User: What chemical problem does this site on the DNA transformation competency protein of Helicobacter bizzozeronii pose?

Expert: A binder must cover greasy side chains on helices, strands and a proline-rich loop while accommodating polar groups among them. All structures and outcomes here are computed, with no binding measurements behind them.

User: The target sequence is MLLPLKETQHHFVDFANQDKHYAIIQRADESITSNQALVRSLVGTYILNRESINHIDDQIRYESVRLQSSQKVWEVFENLVASKHSIYTNAKMDRDIKVINIALLKDSSAQNIASVQIVAKLFYEGKPTYEKRYHITLSYAFNTPKLDYEPMPKNPTGFEVNAYSIVELSPLKNP

The starting minibinder is MNIFELMLKALSAKNEEEFEKIRKKFMKEFYEEFKKKYGEKGAKKWLKYLEILFLSFERFKFKNKQ

Structure prediction before any mutation:
């Protein structure tokens, strides 16, 4: 099974203290809250399209991922889904994704960062096998055309994921 | 009309039927806007991409909950 695994990384929790300025600016503005809901939906749909495995609609999902990824982020994913030994190429495997939580953060450089927790349920020949939790960190931007004569952009929202990492969380252990 | 404003309206949909009505209206309105900027061929290409994005958006909104 090939998942994008990285060794222990600093979580975007380290950026939460810098959210103080963001939270102060945001707490009295309903339009900013509405924009956060849109951004959360864009992030959520990107993750569902990227991490779900359903061999019926892969073409649609992967095209959406391509249109909303930087070249570097897309190339990593493309190599993963082309891997002969990955779960993505096993016709008997499916994976359902449930997005549990999306936290929108900003660092001191005003970079847009999302911290996301998901549950992934794996099926073999339609029967459940494993359920795992992951923490996803991604950065994003909105790249809209600035000039009337610019080439047609990849997608009309300009939403683009520029960095993506996924780390499996350890199961909780009850005493 | 701003694409984000219309996407926010779709986000307010209470069920898949309301979402579908908003999506179809949304696609029509963007066709006219894109046609002005990129011509008819460009507008049709954008409509195809938007359809993909909205179907994914609908899946997240209505099939990811609980």
């Amino acid at each position: 099974m090939l998942l994008p695994l990285k060794e222990t990384q600093h979580h975007f929790v380290d950026f939460a203290n810098q959210d103080k300025h963001y939270a102060i600016i945001q707490r009295a503005d309903e339009s900013i809250t509405s924009n956060q809901a849109l951004v959360r939906s864009l992030v959520g749909t990107y993750i569902l399209n990227r991490e779900s495995i359903n061999h019926i609609d892969d073409q649609i999902r992967y095209e959406s991922v391509r249109l909303q990824s930087s070249q570097k982020v897309w190339e990593v994913f493309e190599n993963l889904v082309a891997s002969k030994h990955s779960i993505y190429t096993n016709a008997k495997m499916d994976r359902d994704i449930k997005v549990i939580n999306i936290a929108l953060l900003k660092d001191s450089s005003a970079q847009n960062i999302a911290s996301v927790q998901i549950v992934a349920k794996l099926f073999y020949e339609g029967k459940p096998t494993y359920e795992k939790r992951y923490h996803i960190t991604l950065s994003y931007a909105f790249n809209t055309p600035k000039l009337d004569y610019e080439p047609m952009p990849k997608n009309p929202t300009g939403f683009e994921v520029n960095a993506y990492s996924i780390v499996e969380l350890s199961p909780l252990k009850n005493p | 009309m701003n694409i984000f404003e219309l996407m926010l309206k779709a986000l307010s949909a209470k069920n898949e039927e309301e979402f579908e009505k908003i999506r179809k209206k949304f696609m029509k309105e963007f066709y006219e806007e894109f046609k002005k900027k990129y011509g008819e061929k460009g507008a049709k290409k954008w409509l195809k991409y938007l359809e993909i994005l909205f179907l994914s958006f609908e899946r997240f909104k209505f099939k990811n909950k609980q």

Each mutant edits the parent, the best binder so far. Are p.Leu8Gln, p.Leu53Phe and p.Phe57Trp together tolerated without loss of affinity?

Expert: No, predicted affinity falls sharply. In the parent, Leu8 meets target Ser34, Leu53 grazes target Ser64 and Gln68, and Phe57 rests on target Ser41 and Thr45. The mutant has no reliable pose. Larger rings may crowd the interface, but no edit is isolated.

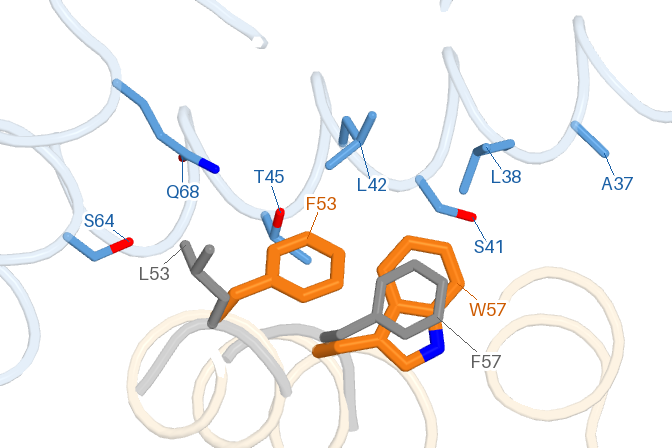
Edits p.Phe57Trp and p.Leu53Phe, overlaid on the parent's pose near target Ser41, Thr45 and Gln68, with old side chains gray, new ones orange and target residues blue. The close-ups each come from a single predicted structure, whose polar contacts are dashed; only those that persist from model to model count as bonds in the text.

User: If p.Phe4Leu were the only difference, would binding remain the same?

Expert: No, it is predicted to increase, making this the parent. In the first helix, Leu4 keeps the ring's partners, target Leu38, Phe142 and Thr157. Binder Leu11 and Phe57 gain target Leu38 while Met7 loses it, so the smaller side chain may let its neighbours settle better.

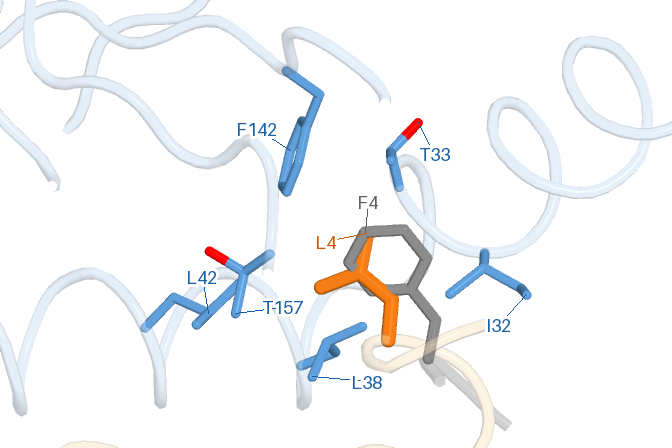
Edit p.Phe4Leu beside target Leu38, Phe142 and Thr157.

User: What is your estimate for p.Leu4His, p.Met7Tyr, p.Ala43Arg and p.Ser56His together?

Expert: They weaken binding greatly, by this estimate. No convincing pose remains. The edits disturb Leu4's greasy patch, Met7's contact with target Leu42, Ala43's slight touch on target Met152 and Ser56's hydrogen bond to target Asn49. Any could be responsible.

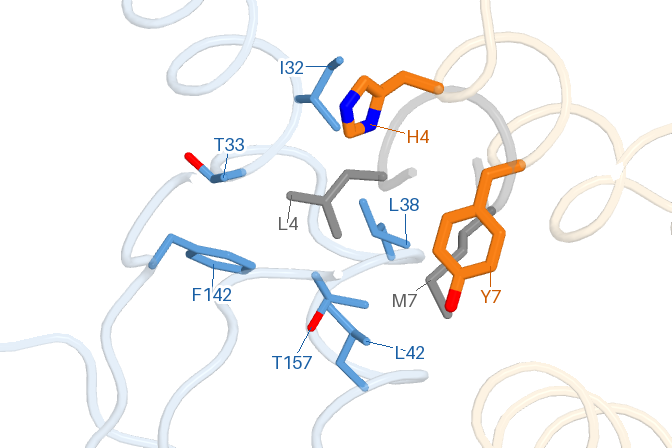
Edits p.Leu4His and p.Met7Tyr, overlaid on the parent's pose near target Leu38, Leu42 and Phe142.

User: Would p.Leu8Glu be a step backward?

Expert: Yes, predicted binding worsens. Leu8 only brushes target Asn35 and Leu38, whereas Glu8 lies against that leucine, and binder Tyr38 gains a hydrogen bond to target Leu147's backbone. These contacts don't explain the loss.

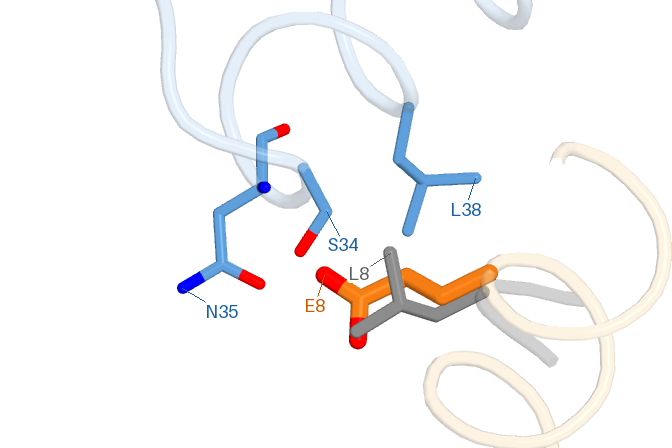
Edit p.Leu8Glu beside target Ser34, Asn35 and Leu38.

User: Is p.Phe60Leu tolerated?

Expert: No, modelled affinity drops. Phe60, in the third helix, covers target Ser41, Gly44, Leu48, Val99 and Ile102. Leucine trades Ile102 for Thr45, the pose shifts, and binder Met7 replaces Phe57 on target Leu38. Shorter reach may matter in this parent.

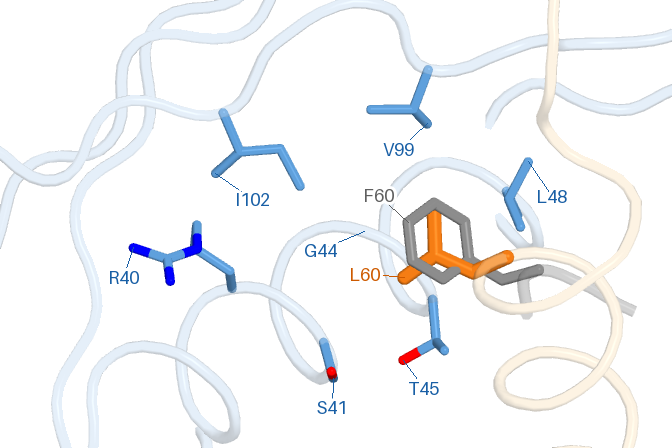
Edit p.Phe60Leu among target Gly44, Leu48, Val99 and Ile102.

User: With p.Tyr38Trp, p.Tyr49Asp and p.Phe60Glu, would binding stay the same?

Expert: No, it is predicted to decrease steeply, with no dependable pose. The parent's Tyr38 touches target Met152, and its Tyr49 hydrogen-bonds to target Glu63 and covers Leu67. Aspartate could repel that glutamate, and binder Glu60 would bring charge into a largely nonpolar hollow, though neither is tested alone.

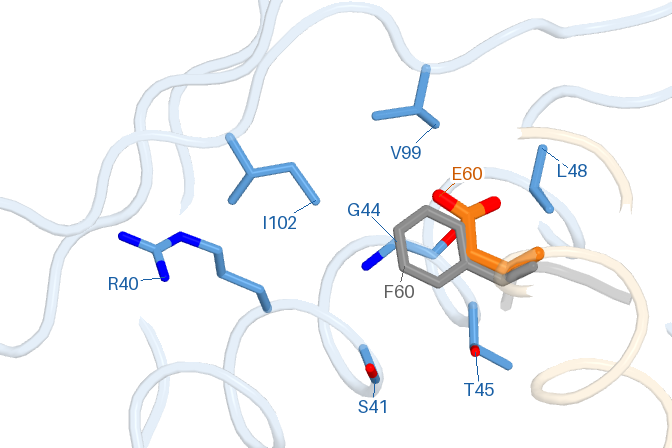
Edit p.Phe60Glu, overlaid on the parent's pose near target Leu48, Val99 and Ile102.

User: Does p.Leu50Ile strengthen, weaken or preserve binding?

Expert: It roughly preserves it, by this estimate, and the parent stays. Both isomers rest on target Pro156, which seems to accept either shape. Binder Tyr38 adds target Pro151 without clear benefit.

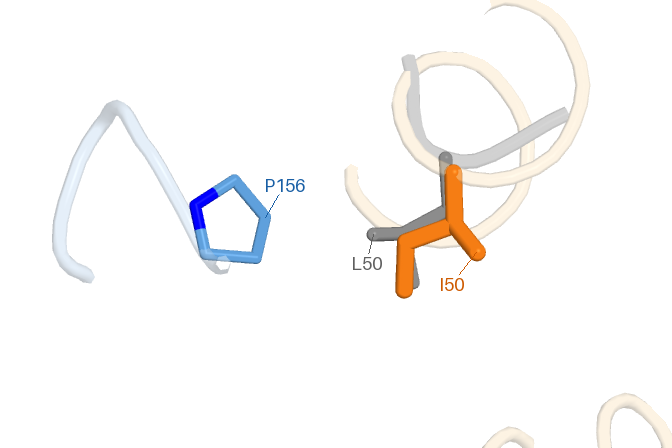
Edit p.Leu50Ile beside target Pro156.

User: Would combining p.Tyr49Phe, p.Ile52His and p.Phe60Leu be a step backward?

Expert: No, a predicted step forward, and the new parent. Phe49 gives up target Glu63, keeps Leu67 and adds Ser64, Gln68, Asn155 and Pro156, bridging helix and loop. His52 keeps target Ile60, adds Arg61 and hydrogen-bonds to Asn49, as binder Ser56 stops doing so. Binder Leu60 again trades target Ile102 for Thr45. Since it hurt alone, its companions probably compensate or alter its setting.

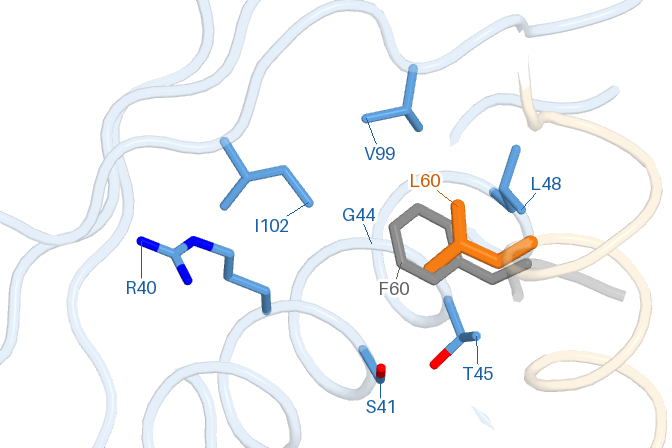
Edit p.Phe60Leu among target Ser41, Thr45, Leu48 and Val99.

User: Are p.Met7Phe, p.Leu8Glu and p.Phe26Ser tolerated together?

Expert: Yes, predicted affinity even improves, and all are carried forward. Met7 lay on target Thr157, while Phe7 just skims target Leu38. Position 8 stays peripheral, position 26 has no lasting target contact either way, and binder Leu11 gains target Ala37. The contacts leave the gain unexplained, especially as Glu8 alone hurt earlier.

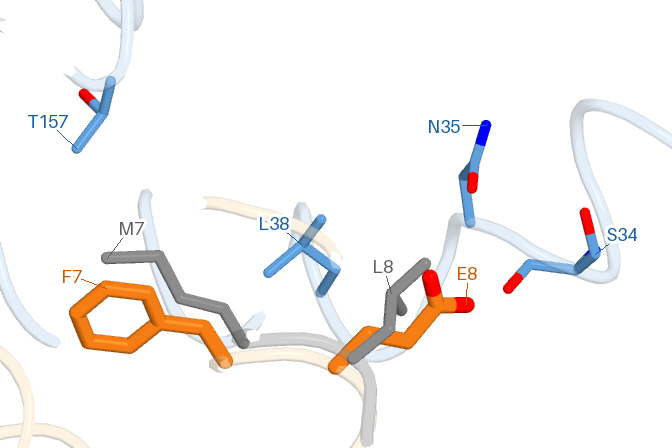
Edits p.Leu8Glu and p.Met7Phe near target Asn35, Leu38 and Thr157.

User: If only p.Leu4Ile, p.Phe57Leu and p.Asn64His differed, would binding hold?

Expert: No, computed binding decreases greatly. Position 4 exchanges target Phe142 and Thr157 for Leu38. Position 57 keeps target Ser41 and Thr45 but loses Leu38 and Leu42. His64 forfeits Asn64's packing on target Lys98 and Val99 and its hydrogen bond to the Val99 backbone. Several anchors seem to loosen at once.

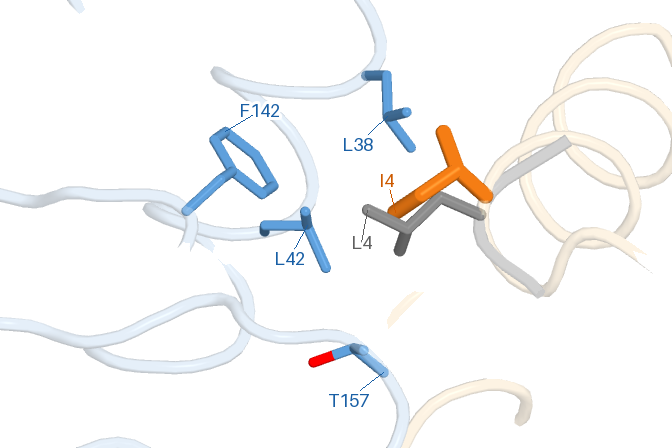
Edit p.Leu4Ile near target Leu38, Phe142 and Thr157.

User: How would you estimate p.Leu4Gln, p.Leu50Tyr, p.Phe57Asn and p.Asn64Val together?

Expert: They weaken binding severely, by this estimate. The mutant finds no trustworthy pose. Amides replace the greasy groups facing target Phe142 and Leu42, a bulky ring replaces leucine at target Pro156, and valine's side chain cannot hydrogen-bond to target Val99. Each is a plausible cost.

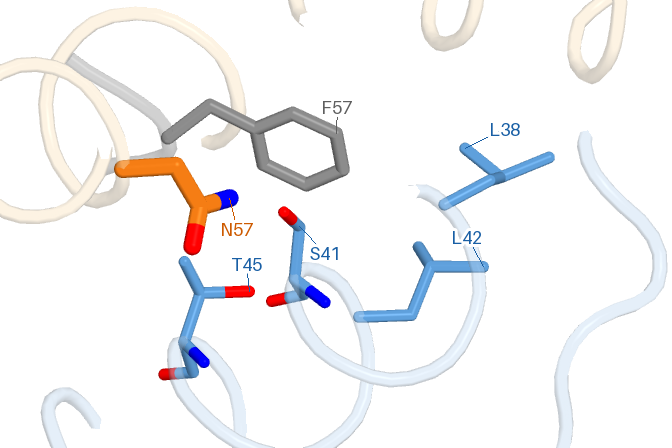
Edit p.Phe57Asn, overlaid on the parent's pose near target Leu38, Ser41, Leu42 and Thr45.

User: Would p.Ile3Leu, p.Leu53Met and p.Gln66Asn set the binder back?

Expert: Yes, predicted binding worsens. Position 3 keeps target Pro156 and adds Thr157, position 53 leaves target Leu42 for Gln68, and position 66 still grazes target Lys98. Other contacts come and go, with binder Trp46 and Phe49 losing some hold on the loop. That, or uncovering target Leu42, may outweigh the gains.

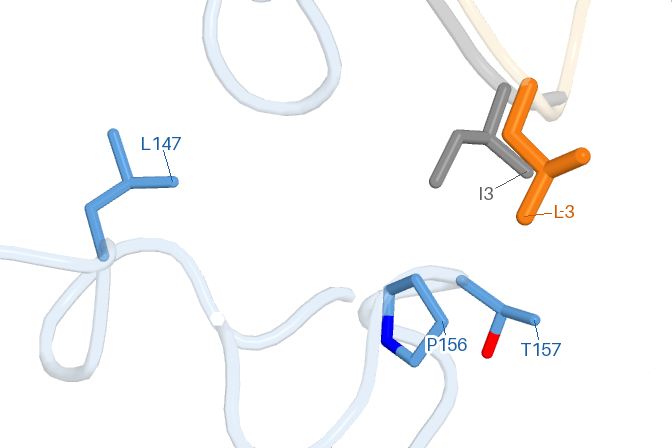
Edit p.Ile3Leu near target Pro156 and Thr157.

User: Can the binder tolerate p.Leu4Gln, p.Phe49Ile and p.Phe57Lys?

Expert: No, much predicted affinity is lost, and the pose becomes uncertain. Gln4 and Lys57 put polar groups where the parent covers target Phe142 and Leu42, and Ile49 may be too short to span target Leu67 and Pro156. Their effects cannot be separated.

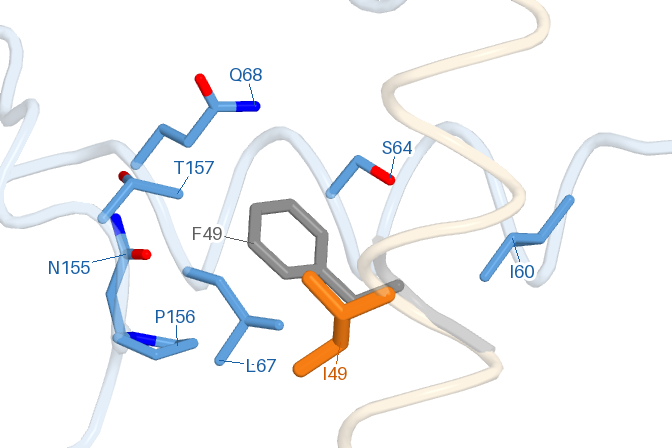
Edit p.Phe49Ile, overlaid on the parent's pose near target Leu67, Gln68 and Pro156.

User: With p.Trp46Ile, p.Phe57Met, p.Arg59Tyr and p.Lys65Asn, would binding be unchanged?

Expert: No, it is predicted to increase, giving a new parent. Ile46 keeps target Met152 and Pro156 but loses Leu147 and Pro153, including a backbone hydrogen bond. Met57 keeps target Ser41, Leu42 and Thr45, releasing Leu38. Tyr59 reaches target Leu48, where arginine had no stable contact, and position 65 stays marginal. The added nonpolar cover may help, though the credit is shared.

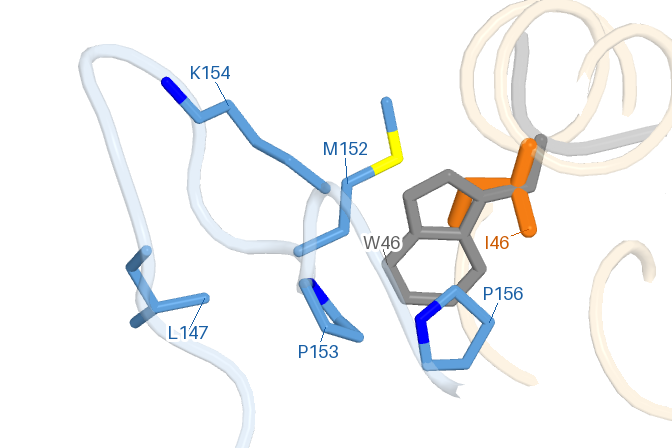
Edit p.Trp46Ile beside target Met152, Pro153 and Pro156.

User: What is your best estimate for p.Leu4Ile, p.Ile46Val and p.Leu60Lys?

Expert: They weaken binding greatly, by this estimate. Ile4 loses target Phe142, while Val46 keeps target Met152 and Pro156 and adds Lys154. Lys60 abandons the hollow around target Leu48 and Val99, plausibly because burying charge is costly, but it is not tested alone.

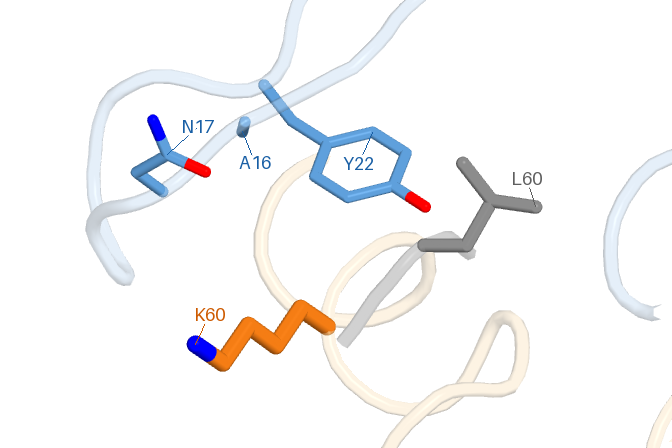
Edit p.Leu60Lys, with the parent overlaid on the mutant's pose, near target Ala16, Asn17 and Tyr22.

User: Which design is best overall?

Expert: The mutant that introduced p.Trp46Ile, p.Phe57Met, p.Arg59Tyr and p.Lys65Asn. Its interface is modelled confidently, and its predicted binding far exceeds the starting design's.

Its sequence is MNILELFEKALSAKNEEEFEKIRKKSMKEFYEEFKKKYGEKGAKKILKFLEHLFLSMEYLKFKNNQ

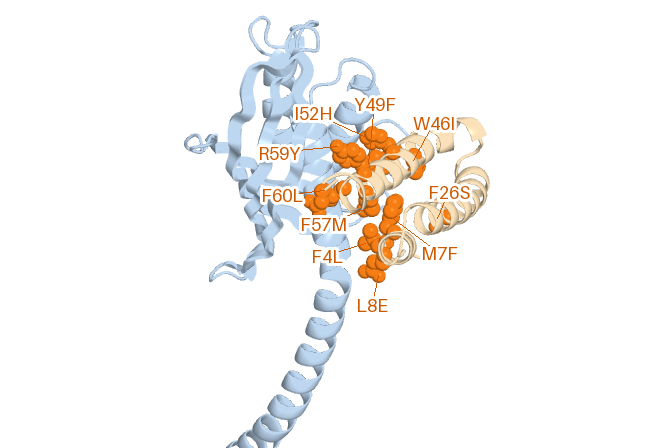
The final complex, with target pale blue, binder pale orange and side chains that differ from the start as orange spheres.

User: What does this target want from a binder?

Expert: The predictions favor a mostly nonpolar face: leucine at binder position 4 against target Leu38 and Phe142, methionine or phenylalanine at 57 over target Leu42 and Thr45, and phenylalanine or, depending on context, leucine at 60 near target Leu48 and Val99. In the best design, binder Phe49 bridges helix and loop, Ile46 and Leu50 cover target Pro156, and Tyr59 meets target Leu48. Binder His52 and Asn64 supply hydrogen bonds to target Asn49 and the Val99 backbone.

They disfavor polar or charged side chains at binder positions 4, 57 and 60, isoleucine at 4, and replacing Asn64, although those warnings all come from combined edits.